The target is an IclR family transcriptional regulator from Halobacteria, possibly a single domain of it: MANRAKNPVKTTTTTFTIVEALKELDSCGVTELANHLQLPKSTVHNYLSTLEQEEYVKKEGNTYSVGIRFLELGAYARDCMQIYDIAKTEVDRLADETRELANLMIEEHGHGVYIHQAKGEQAVQVDSYVGTRVDLHATALGKSILAHLPEDRIDTIVDNHGLPQCTERTVSTREELENELELVRKRGYATDDEERLKGLRCVAAPIQTSDGRVLGAVSASGPVNRMQEEYFENELPNRVLETVNVIELNVTYS

The starting binder is a nanobody (VHH) of 117 residues: EVQLVESGGGLVQPGGSLTLSCAASGFTISTYLMAWYRQAPGKKRELVAFIRIDGSPNYMDSVKGRFTISRDNAKNSVYLQMNSLRAEDTAVYYCAAYSIRERRLSWGQGTLVTVSS

Predicted complex (target, then binder):
């Protein structure tokens, strides 16, 4: 099933459970966190005071929140990716040229992770941000990546995460996914027709090495009323495909 | 059949100039990413410059400021103006077309540029 530690360390697991709960509750005090997690107050207080000592949690009055020190680790991890600097520039260009929202996604642990987002002049406001993790099957970006992963890796990802529905249009069965991915492989790009969020359409394409490995994917997204007919079927796909082609050339020859 | 035919190569002294031409047939370059590559003896083929569909160019650092890539969609042709040539620019130069929908490169046969005194 999922990859599991042979000898998990409970204090480590509990630490991250507490940090994630602080994020979920958007700050809170000891009592609220203890009730939420079904842990003794003294246990929660000891973890929070330790996390504050290590500067990963901050305290203001009687409330605790996730500390900004996590950003250093996240930025380091992102900046170590070879593709980030090259792709970031081309994603910015795509957002400027389309005037829409452009995103860069990679896959890690079977999740799609946004690592760059560029907002063109008329870009819609969305609830995702850099670092947001999403299910791969529910997005054009994720489908672009899945289509070029080994079949047994796709099977593992689906087994581990399922195919939860975001909208009534979301791919929700293994058979539907396989058909969709075959279409993506044939035409070279994926679409999201209100599958993640009602009213939103996306076009995405994979970034691949010359030997066919997928490094990530790039997308352009906008409201259905601007994503119609010839624009959605030809112009935008051509723009997104040219963007990933340029990234691929720069990765190979820079 | 898709064909790319390079011309304009030859022998030139250091500091000189050459213009390479690439004539395309069997397809219309207007929807293609067009590029020049070069391969020196004993080295890997490397990208020199490419030009986007909208005419925006990109160059490798060693040729920036000396080389200019352009496209003429009406003549179905791509050009590489090479100025201030150096001995290290000696190579076979290849025109390439990248189909954005099919994600496939098509290559010309190449034209030899020799820079020597």
């Amino acid at each position: 099933m999922a990859n599991r530690a042979k000898n998990p360390v409970k204090t480590t697991t509990t630490t991250f459970t507490i940090v994630e709960a602080l994020k979920e509750l958007d700050s809170c005090g000891v009592t609220e966190l203890a009730n939420h997690l079904q842990l003794p107050k003294s246990t929660v207080h000891n973890y929070l005071s330790t996390l504050e000592q290590e500067e990963y949690v901050k305290k203001e009055g009687n409330t605790y929140s996730v500390g900004i020190r996590f950003l250093e680790l996240g930025a380091y991890a992102r900046d170590c990716m070879q593709i980030y600097d090259i792709a970031k520039t081309e994603v910015d260009r795509l957002a400027d040229e389309t005037r829409e929202l452009a995103n860069l996604m990679i896959e890690e642990h079977g999740h799609g992770v946004y690592i760059h987002q560029a907002k063109g002049e008329q870009a819609v406001q969305v609830d995702s941000y850099v670092g947001t993790r999403v299910d791969l099957h529910a997005t054009a970006l994720g489908k672009s990546i899945l289509a070029h992963l080994p079949e047994d890796r796709i099977d593992t990802i689906v087994d581990n995460h399922g195919l939860p529905q975001c909208t009534e249009r979301t791919v929700s069965t293994r058979e539907e996914l396989e058909n969709e991915l075959e279409l993506v492989r044939k035409r070279g790009y994926a679409t999201d027709d209100e599958e993640r969020l009602k009213g939103l359409r996306c076009v995405a394409a994979p970034i691949q090495t010359s030997d066919g490995r997928v490094l990530g994917a790039v997308s352009a997204s906008g409201p259905v009323n601007r994503m119609q007919e010839e624009y959605f079927e030809n112009e935008l796909p051509n723009r997104v495909l040219e963007t990933v082609n340029v990234i691929e050339l720069n990765v190979t020859y820079s | 059949e898709v064909q790319l035919v390079e011309s304009g190569g030859g022998l030139v002294q250091p500091g000189g100039s050459l213009t390479l031409s690439c004539a395309a047939s069997g397809f219309t370059i207007s929807t293609y990413l067009m590029a020049w590559y070069r391969q020196a003896p004993g080295k890997k083929r490397e990208l020199v410059a490419f030009i986007r569909i909208d005419g925006s160019p990109n160059y490798m650092d060693s040729v920036k400021g000396r080389f200019t890539i352009s496209r003429d969609n009406a003549k179905n042709s791509v050009y590489l103006q090479m100025n201030s040539l150096r001995a290290e620019d000696t190579a076979v130069y290849y025109c390439a077309a990248y189909s954005i929908r099919e994600r496939r490169l098509s290559w010309g046969q190449g034209t030899l540029v020799t820079v020597s005194s």

The site is mostly helical. Its centre is the target helix running from Asn238 to Tyr253, which displays hydrophobic Leu241, Val246 and Leu249 alongside polar Asn245 and acidic Glu242 and Glu248. The target also contributes Glu90 and Arg93 from another helix, and Pro206 from a strand. The nanobody meets this surface with its three CDR loops and part of its framework. Residues are numbered sequentially along each chain, not by an antibody scheme, and every substitution is in the binder. All structures and outcomes here are computed predictions, and none has been confirmed by experiment.

Trial 1 introduces Asp54Ile + Ser56Met + Arg103Leu, and the modelled interface deteriorates sharply. In the starting binder's CDR2, Asp54 forms a salt bridge with target Arg93, and Ser56 hydrogen-bonds to the same residue. In CDR3, Arg103 pairs with target Glu248 and hydrogen-bonds to the backbone of target Pro206. Hydrophobic replacements cannot reproduce these bonds, which may explain the loss, but the variant cannot be placed reliably enough to read its contacts.

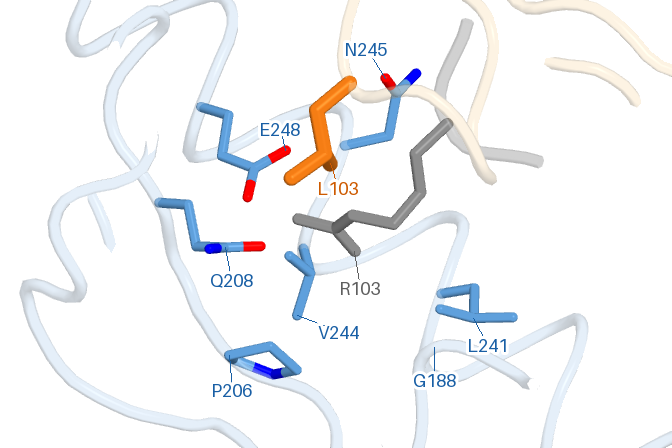
Arg103Leu is shown with the old side chain in gray, the new one in orange, and target residues including Pro206 and Glu248 in blue. The close-ups each come from a single predicted structure, whose polar contacts are dashed; the text goes by what most predictions agree on, which may be fewer bonds.

With Leu33Asn + Arg52Val in trial 2, predicted binding is greatly reduced. Leu33 in CDR1 ordinarily rests against target Asn245, Val246 and Leu249, while Arg52 in CDR2 forms a salt bridge with target Glu90 and lies along target Arg93 despite their like charges. No dependable pose emerges. Putting a polar amide on a largely hydrophobic patch and removing a charge pair could each be costly.

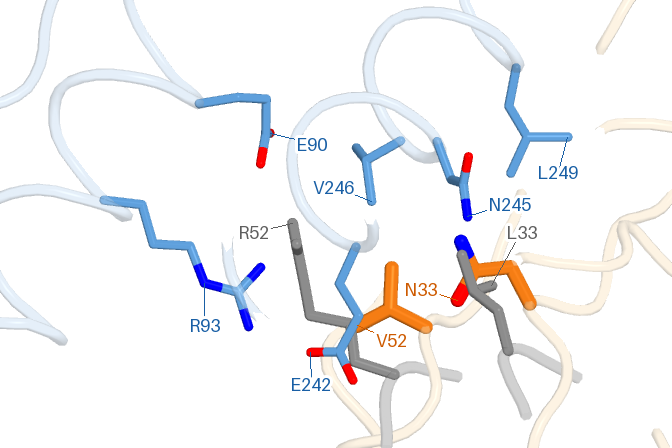
Leu33Asn + Arg52Val appears with target Glu90, Arg93, Val246 and Leu249.

Trial 3, Arg52Phe + Ile53Lys + Arg101Asp, reduces predicted binding. Besides removing the partner of target Glu90, it alters CDR2's Ile53, which contacts target Glu242 through packing and a backbone hydrogen bond. It also reverses the charge of CDR3's Arg101, a hydrogen-bond partner of target Asn238. The new arrangement is uncertain, so the blame cannot be divided.

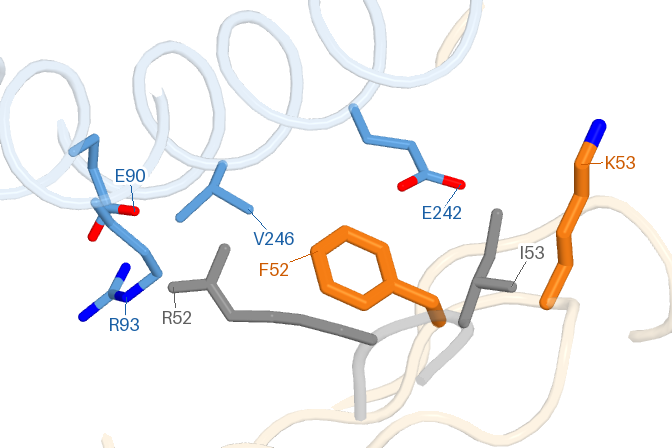
Arg52Phe + Ile53Lys is drawn near target Glu90, Arg93 and Glu242.

Trial 4 makes Ile100Val + Arg103Ser in CDR3, and the modelled interface deteriorates. Where isoleucine covers target Leu241 and Glu242, the shorter valine reaches only Leu241. Serine merely grazes target Asn245, giving up arginine's bonds to target Pro206 and Glu248. Binder Tyr98 gains contact with target Leu249, but this apparently fails to offset the lost reach.

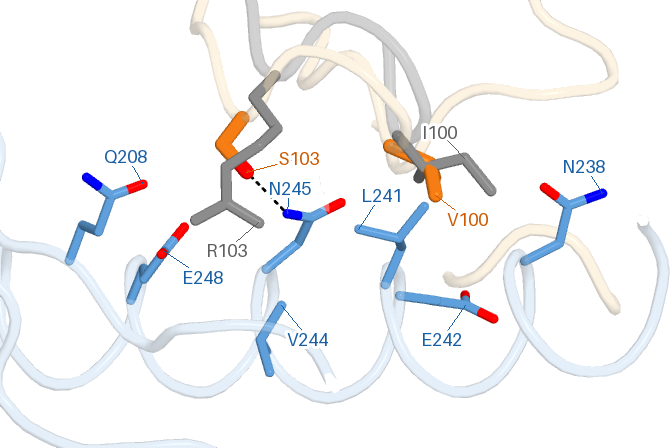
Ile100Val + Arg103Ser is shown among target Leu241, Glu242, Asn245 and Glu248.

Arg101Tyr, in trial 5, leaves predicted binding essentially unchanged. The hydrogen bond to target Asn238 disappears, and the ring only brushes that residue and target Leu241. Elsewhere, binder Phe50 gains contact with target Leu249. The hydrogen bond therefore seems dispensable or easily compensated, but with no clear gain the substitution is not kept.

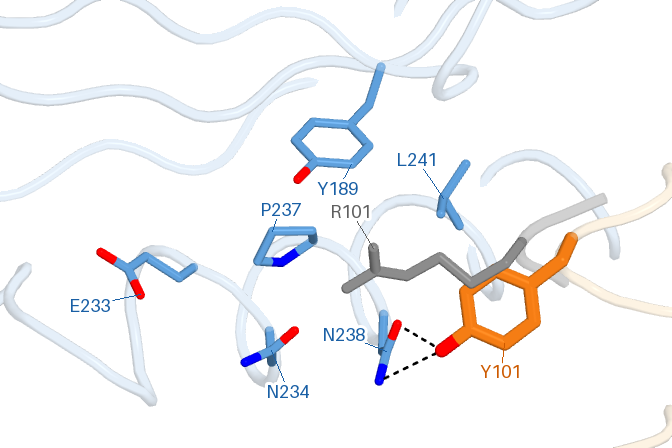
Arg101Tyr appears beside target Pro237, Asn238 and Leu241.

Trial 6 tests Arg103Leu alone, and predicted binding is reduced. Leucine has neither the charge to pair with target Glu248 nor a side-chain donor for the backbone of target Pro206, and the binder's placement becomes uncertain. This isolates a contribution from Arg103. The loss is smaller than in trial 1, suggesting that the CDR2 substitutions there add damage of their own.

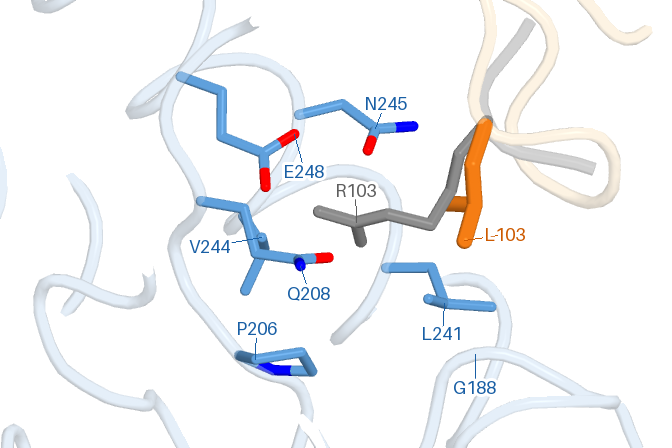
Arg103Leu is drawn with target Pro206, Val244 and Glu248.

In trial 7, Arg52Phe by itself makes the modelled interface deteriorate severely. An aromatic ring could in principle stack against target Arg93, but it cannot form the salt bridge with target Glu90, and no convincing pose results. Trial 3 contains the same substitution yet loses less, a difference the contacts do not explain.

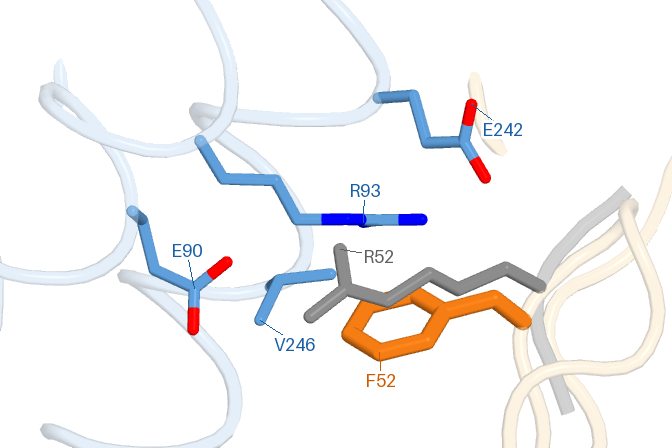
Arg52Phe is shown with target Glu90, Arg93, Glu242 and Val246.

Trial 8 tries Arg52Leu, and predicted binding is again greatly reduced. The complex is too uncertain to inspect, but aliphatic and aromatic replacements now agree. Any relief from moving a positive charge away from target Arg93 seems to be outweighed by losing arginine's pairing with target Glu90.

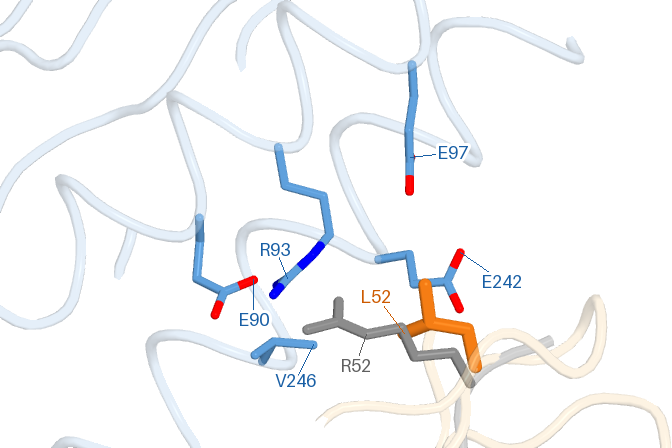
Arg52Leu appears among target Glu90, Arg93, Glu97 and Glu242.

Under Phe50Asn + Arg101Thr in trial 9, the modelled interface deteriorates badly. Phe50 in CDR2 normally covers target Val246, and Arg101 bonds to target Asn238; where their replacements sit is unresolved. Since position 101 tolerates tyrosine, suspicion falls on losing the hydrophobic ring at position 50, although neither substitution is tested alone.

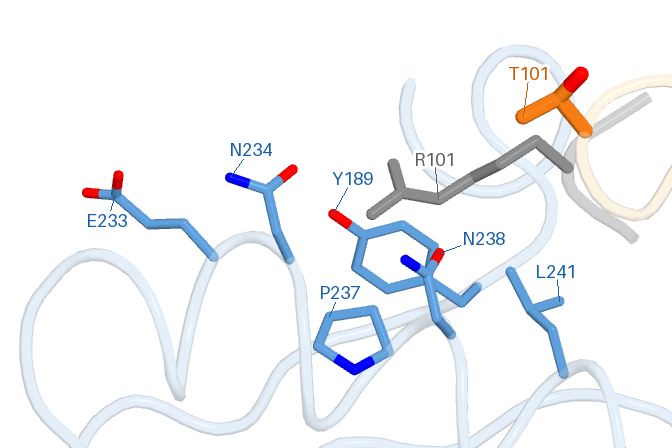
Arg101Thr, with the variant laid onto the earlier design's pose, is shown near target Asn238 and Leu241.

Trial 10 is Ile53Val, and predicted binding stays about level. Valine makes only glancing contact with target Glu242, without the earlier packing and backbone hydrogen bond, while framework Trp107 gains contact with target Tyr253. Position 53 appears to carry little of the interface. The starting design remains the best design so far.

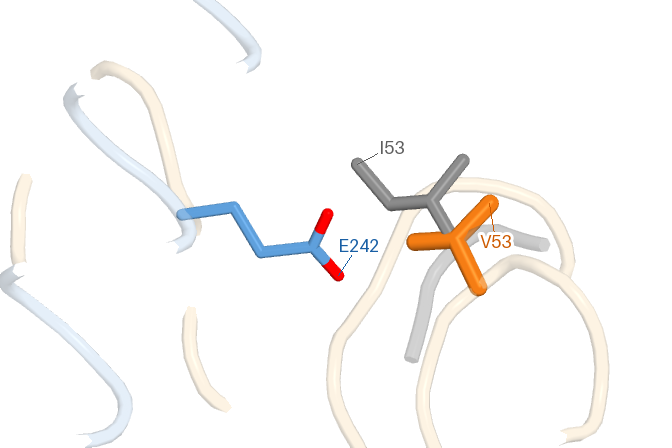
Ile53Val is drawn beside target Glu242.

Arg52Gly + Arg103Lys, in trial 11, reduces predicted binding. Glycine removes the side chain that reaches target Glu90. Lysine keeps a positive charge for target Glu248 but lacks the branched guanidinium group that may help arginine engage target Pro206 as well. Without a trustworthy pose, it is unclear why the loss is milder than for the single substitutions at position 52.

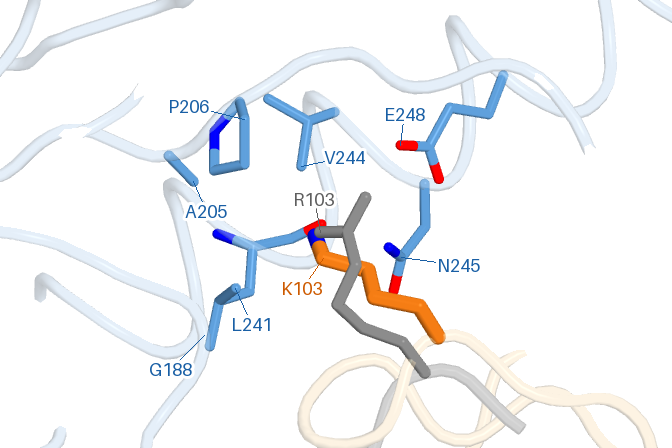
Arg103Lys, overlaid on the earlier design's pose, appears with target Pro206 and Glu248.

Trial 12 combines Leu33His + Ile53Ala + Arg101Ser, and the modelled interface deteriorates. Histidine still meets target Val246 and Leu249 but exchanges target Asn245 for Glu242, and neither alanine nor serine keeps a lasting contact. Binder Tyr37 gains a hydrogen bond to the backbone of target Leu249, and binder Leu47 and Phe50 add packing. A polar ring may suit position 33 less well than leucine, though the two shortened side chains could also contribute.

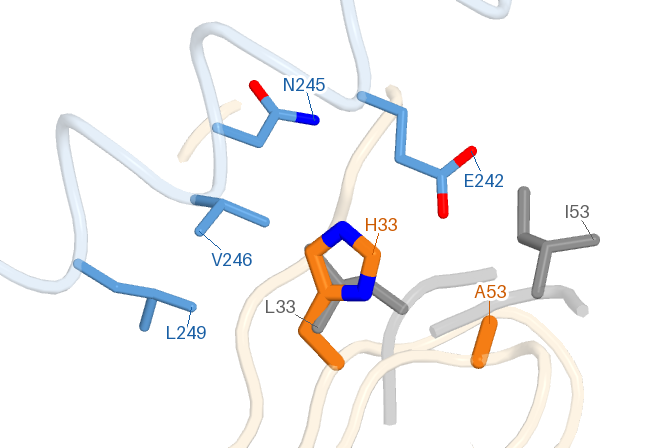
Leu33His + Ile53Ala is shown against target Glu242, Asn245, Val246 and Leu249.

With Arg52Gln + Tyr98His + Arg103Leu in trial 13, predicted binding is sharply reduced. The arginines that pair with target Glu90 and Glu248 are both gone, as is CDR3's Tyr98, which lies against target Asn245 and hydrogen-bonds to Glu248. The variant finds no reliable placement. The lost salt bridges could account for the result, so it says little about histidine at position 98.

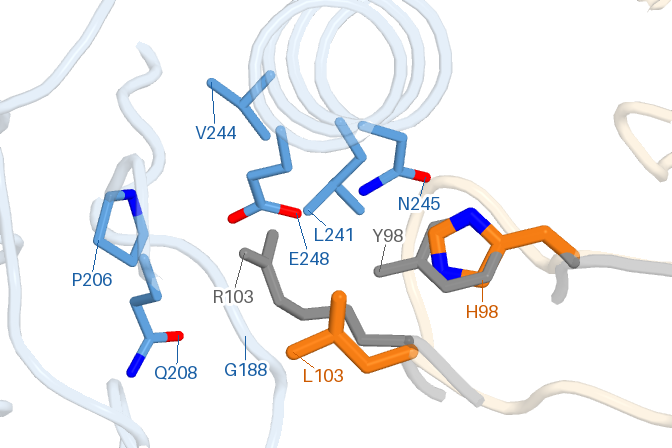
Tyr98His + Arg103Leu, superimposed on the earlier design's pose, is drawn with target Pro206, Asn245 and Glu248.

Trial 14 makes Tyr98Arg, and the modelled interface improves greatly. Tyrosine's hydrogen bond to target Glu248 becomes a salt bridge, and the arginine also hydrogen-bonds to target Asn245 and lies against target Leu249. Arginine probably suits this spot because its charged tip serves the polar residues while its long stem offers packing. Nearby, binder Leu33 shifts from target Leu249 to Glu242, and binder Ile100 and Arg101 gain contact with target Asn245 and Leu241, respectively. This variant becomes the best design so far.

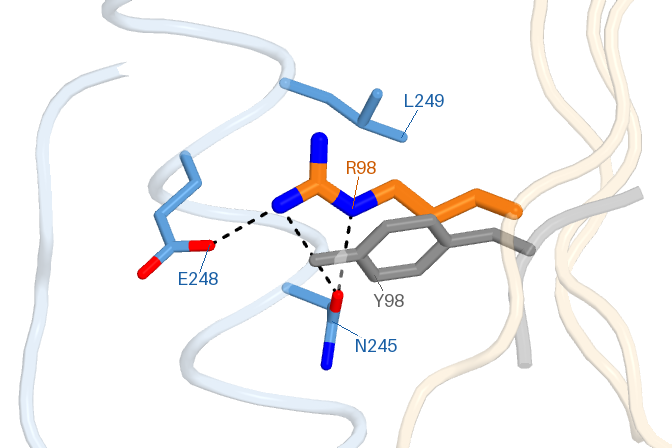
Tyr98Arg appears with target Asn245, Glu248 and Leu249.

Trial 15 adds Asn58Gly + Ile100Met to that design, and predicted binding is improved. Position 58 in CDR2 has no persistent target contact before or after. Methionine keeps isoleucine's packing against target Glu242 and Asn245, and the backbone hydrogen bond to Asn245, but releases target Asn238 and Leu241. Binder Leu33 and Leu47 now press against target Leu249, whose backbone accepts a hydrogen bond from binder Tyr37. Meanwhile, binder Ile53 loosens from target Glu242, and binder Arg103 loses a hydrogen bond to the backbone of target Gly188. Added flexibility may let the nanobody settle toward Leu249, but neither substitution can be credited alone. Both are carried forward.

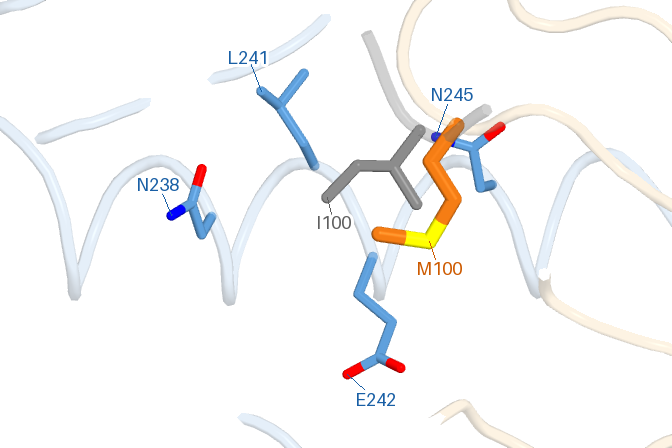
Ile100Met is shown with target Asn238, Leu241, Glu242 and Asn245.

Trial 16 brings Ile53Pro + Ser99Asp + Arg104Lys, and the modelled interface improves on the best design so far. Proline gives up a faint contact with target Glu242. In CDR3, aspartate skims target Asn245 just as serine does, and position 104 has no stable contact either way. The gains lie elsewhere: binder Arg52 adds a salt bridge with target Glu242, and binder Trp107 hydrogen-bonds to target Tyr253. An indirect effect on loop shape is plausible, though its source is not isolated. All three substitutions are kept.

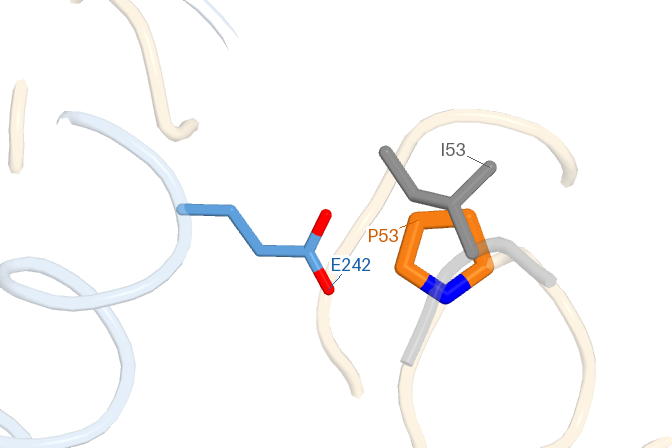
Ile53Pro is drawn next to target Glu242.

The best design overall carries Ile53Pro + Asn58Gly + Tyr98Arg + Ser99Asp + Ile100Met + Arg104Lys. Its interface is confidently modelled, and its predicted binding is greatly improved over the start. Its sequence is: EVQLVESGGGLVQPGGSLTLSCAASGFTISTYLMAWYRQAPGKKRELVAFIRPDGSPGYMDSVKGRFTISRDNAKNSVYLQMNSLRAEDTAVYYCAARDMRERKLSWGQGTLVTVSS

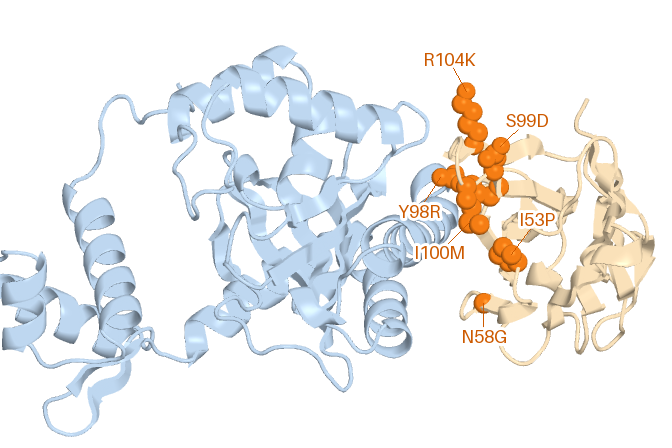
The whole final complex shows the target in pale blue, the binder in pale orange, and the side chains that differ from the start as orange spheres.

Against this target, the predictions favor long, positively charged side chains facing the glutamates. Binder Arg52 pairs with target Glu90 and Glu242, while binder Arg98 and Arg103 converge on target Glu248 and add hydrogen bonds to target Asn245 and the Pro206 backbone, respectively. Arginine at position 98 is the only gain traced to a single substitution.

They also favor hydrophobic cover along the central helix. Binder Leu33 and Phe50 lie over target Val246 and Leu249, with binder Ala35 and Leu47 also meeting Leu249. Binder Tyr37, Leu105 and Trp107 gather around target Tyr253, and binder Met100 rests against target Glu242 and Asn245. On the other helix, target Arg93 keeps a small polar partner in binder Ser56.

Binder positions 53 and 101 appear to allow some variation. The changes to avoid, by these predictions, are hydrophobic replacements for Arg52 or Arg103 and, on the weaker evidence of combined substitutions, polar replacements for Leu33 or Phe50 and hydrophobic ones for Asp54 and Ser56.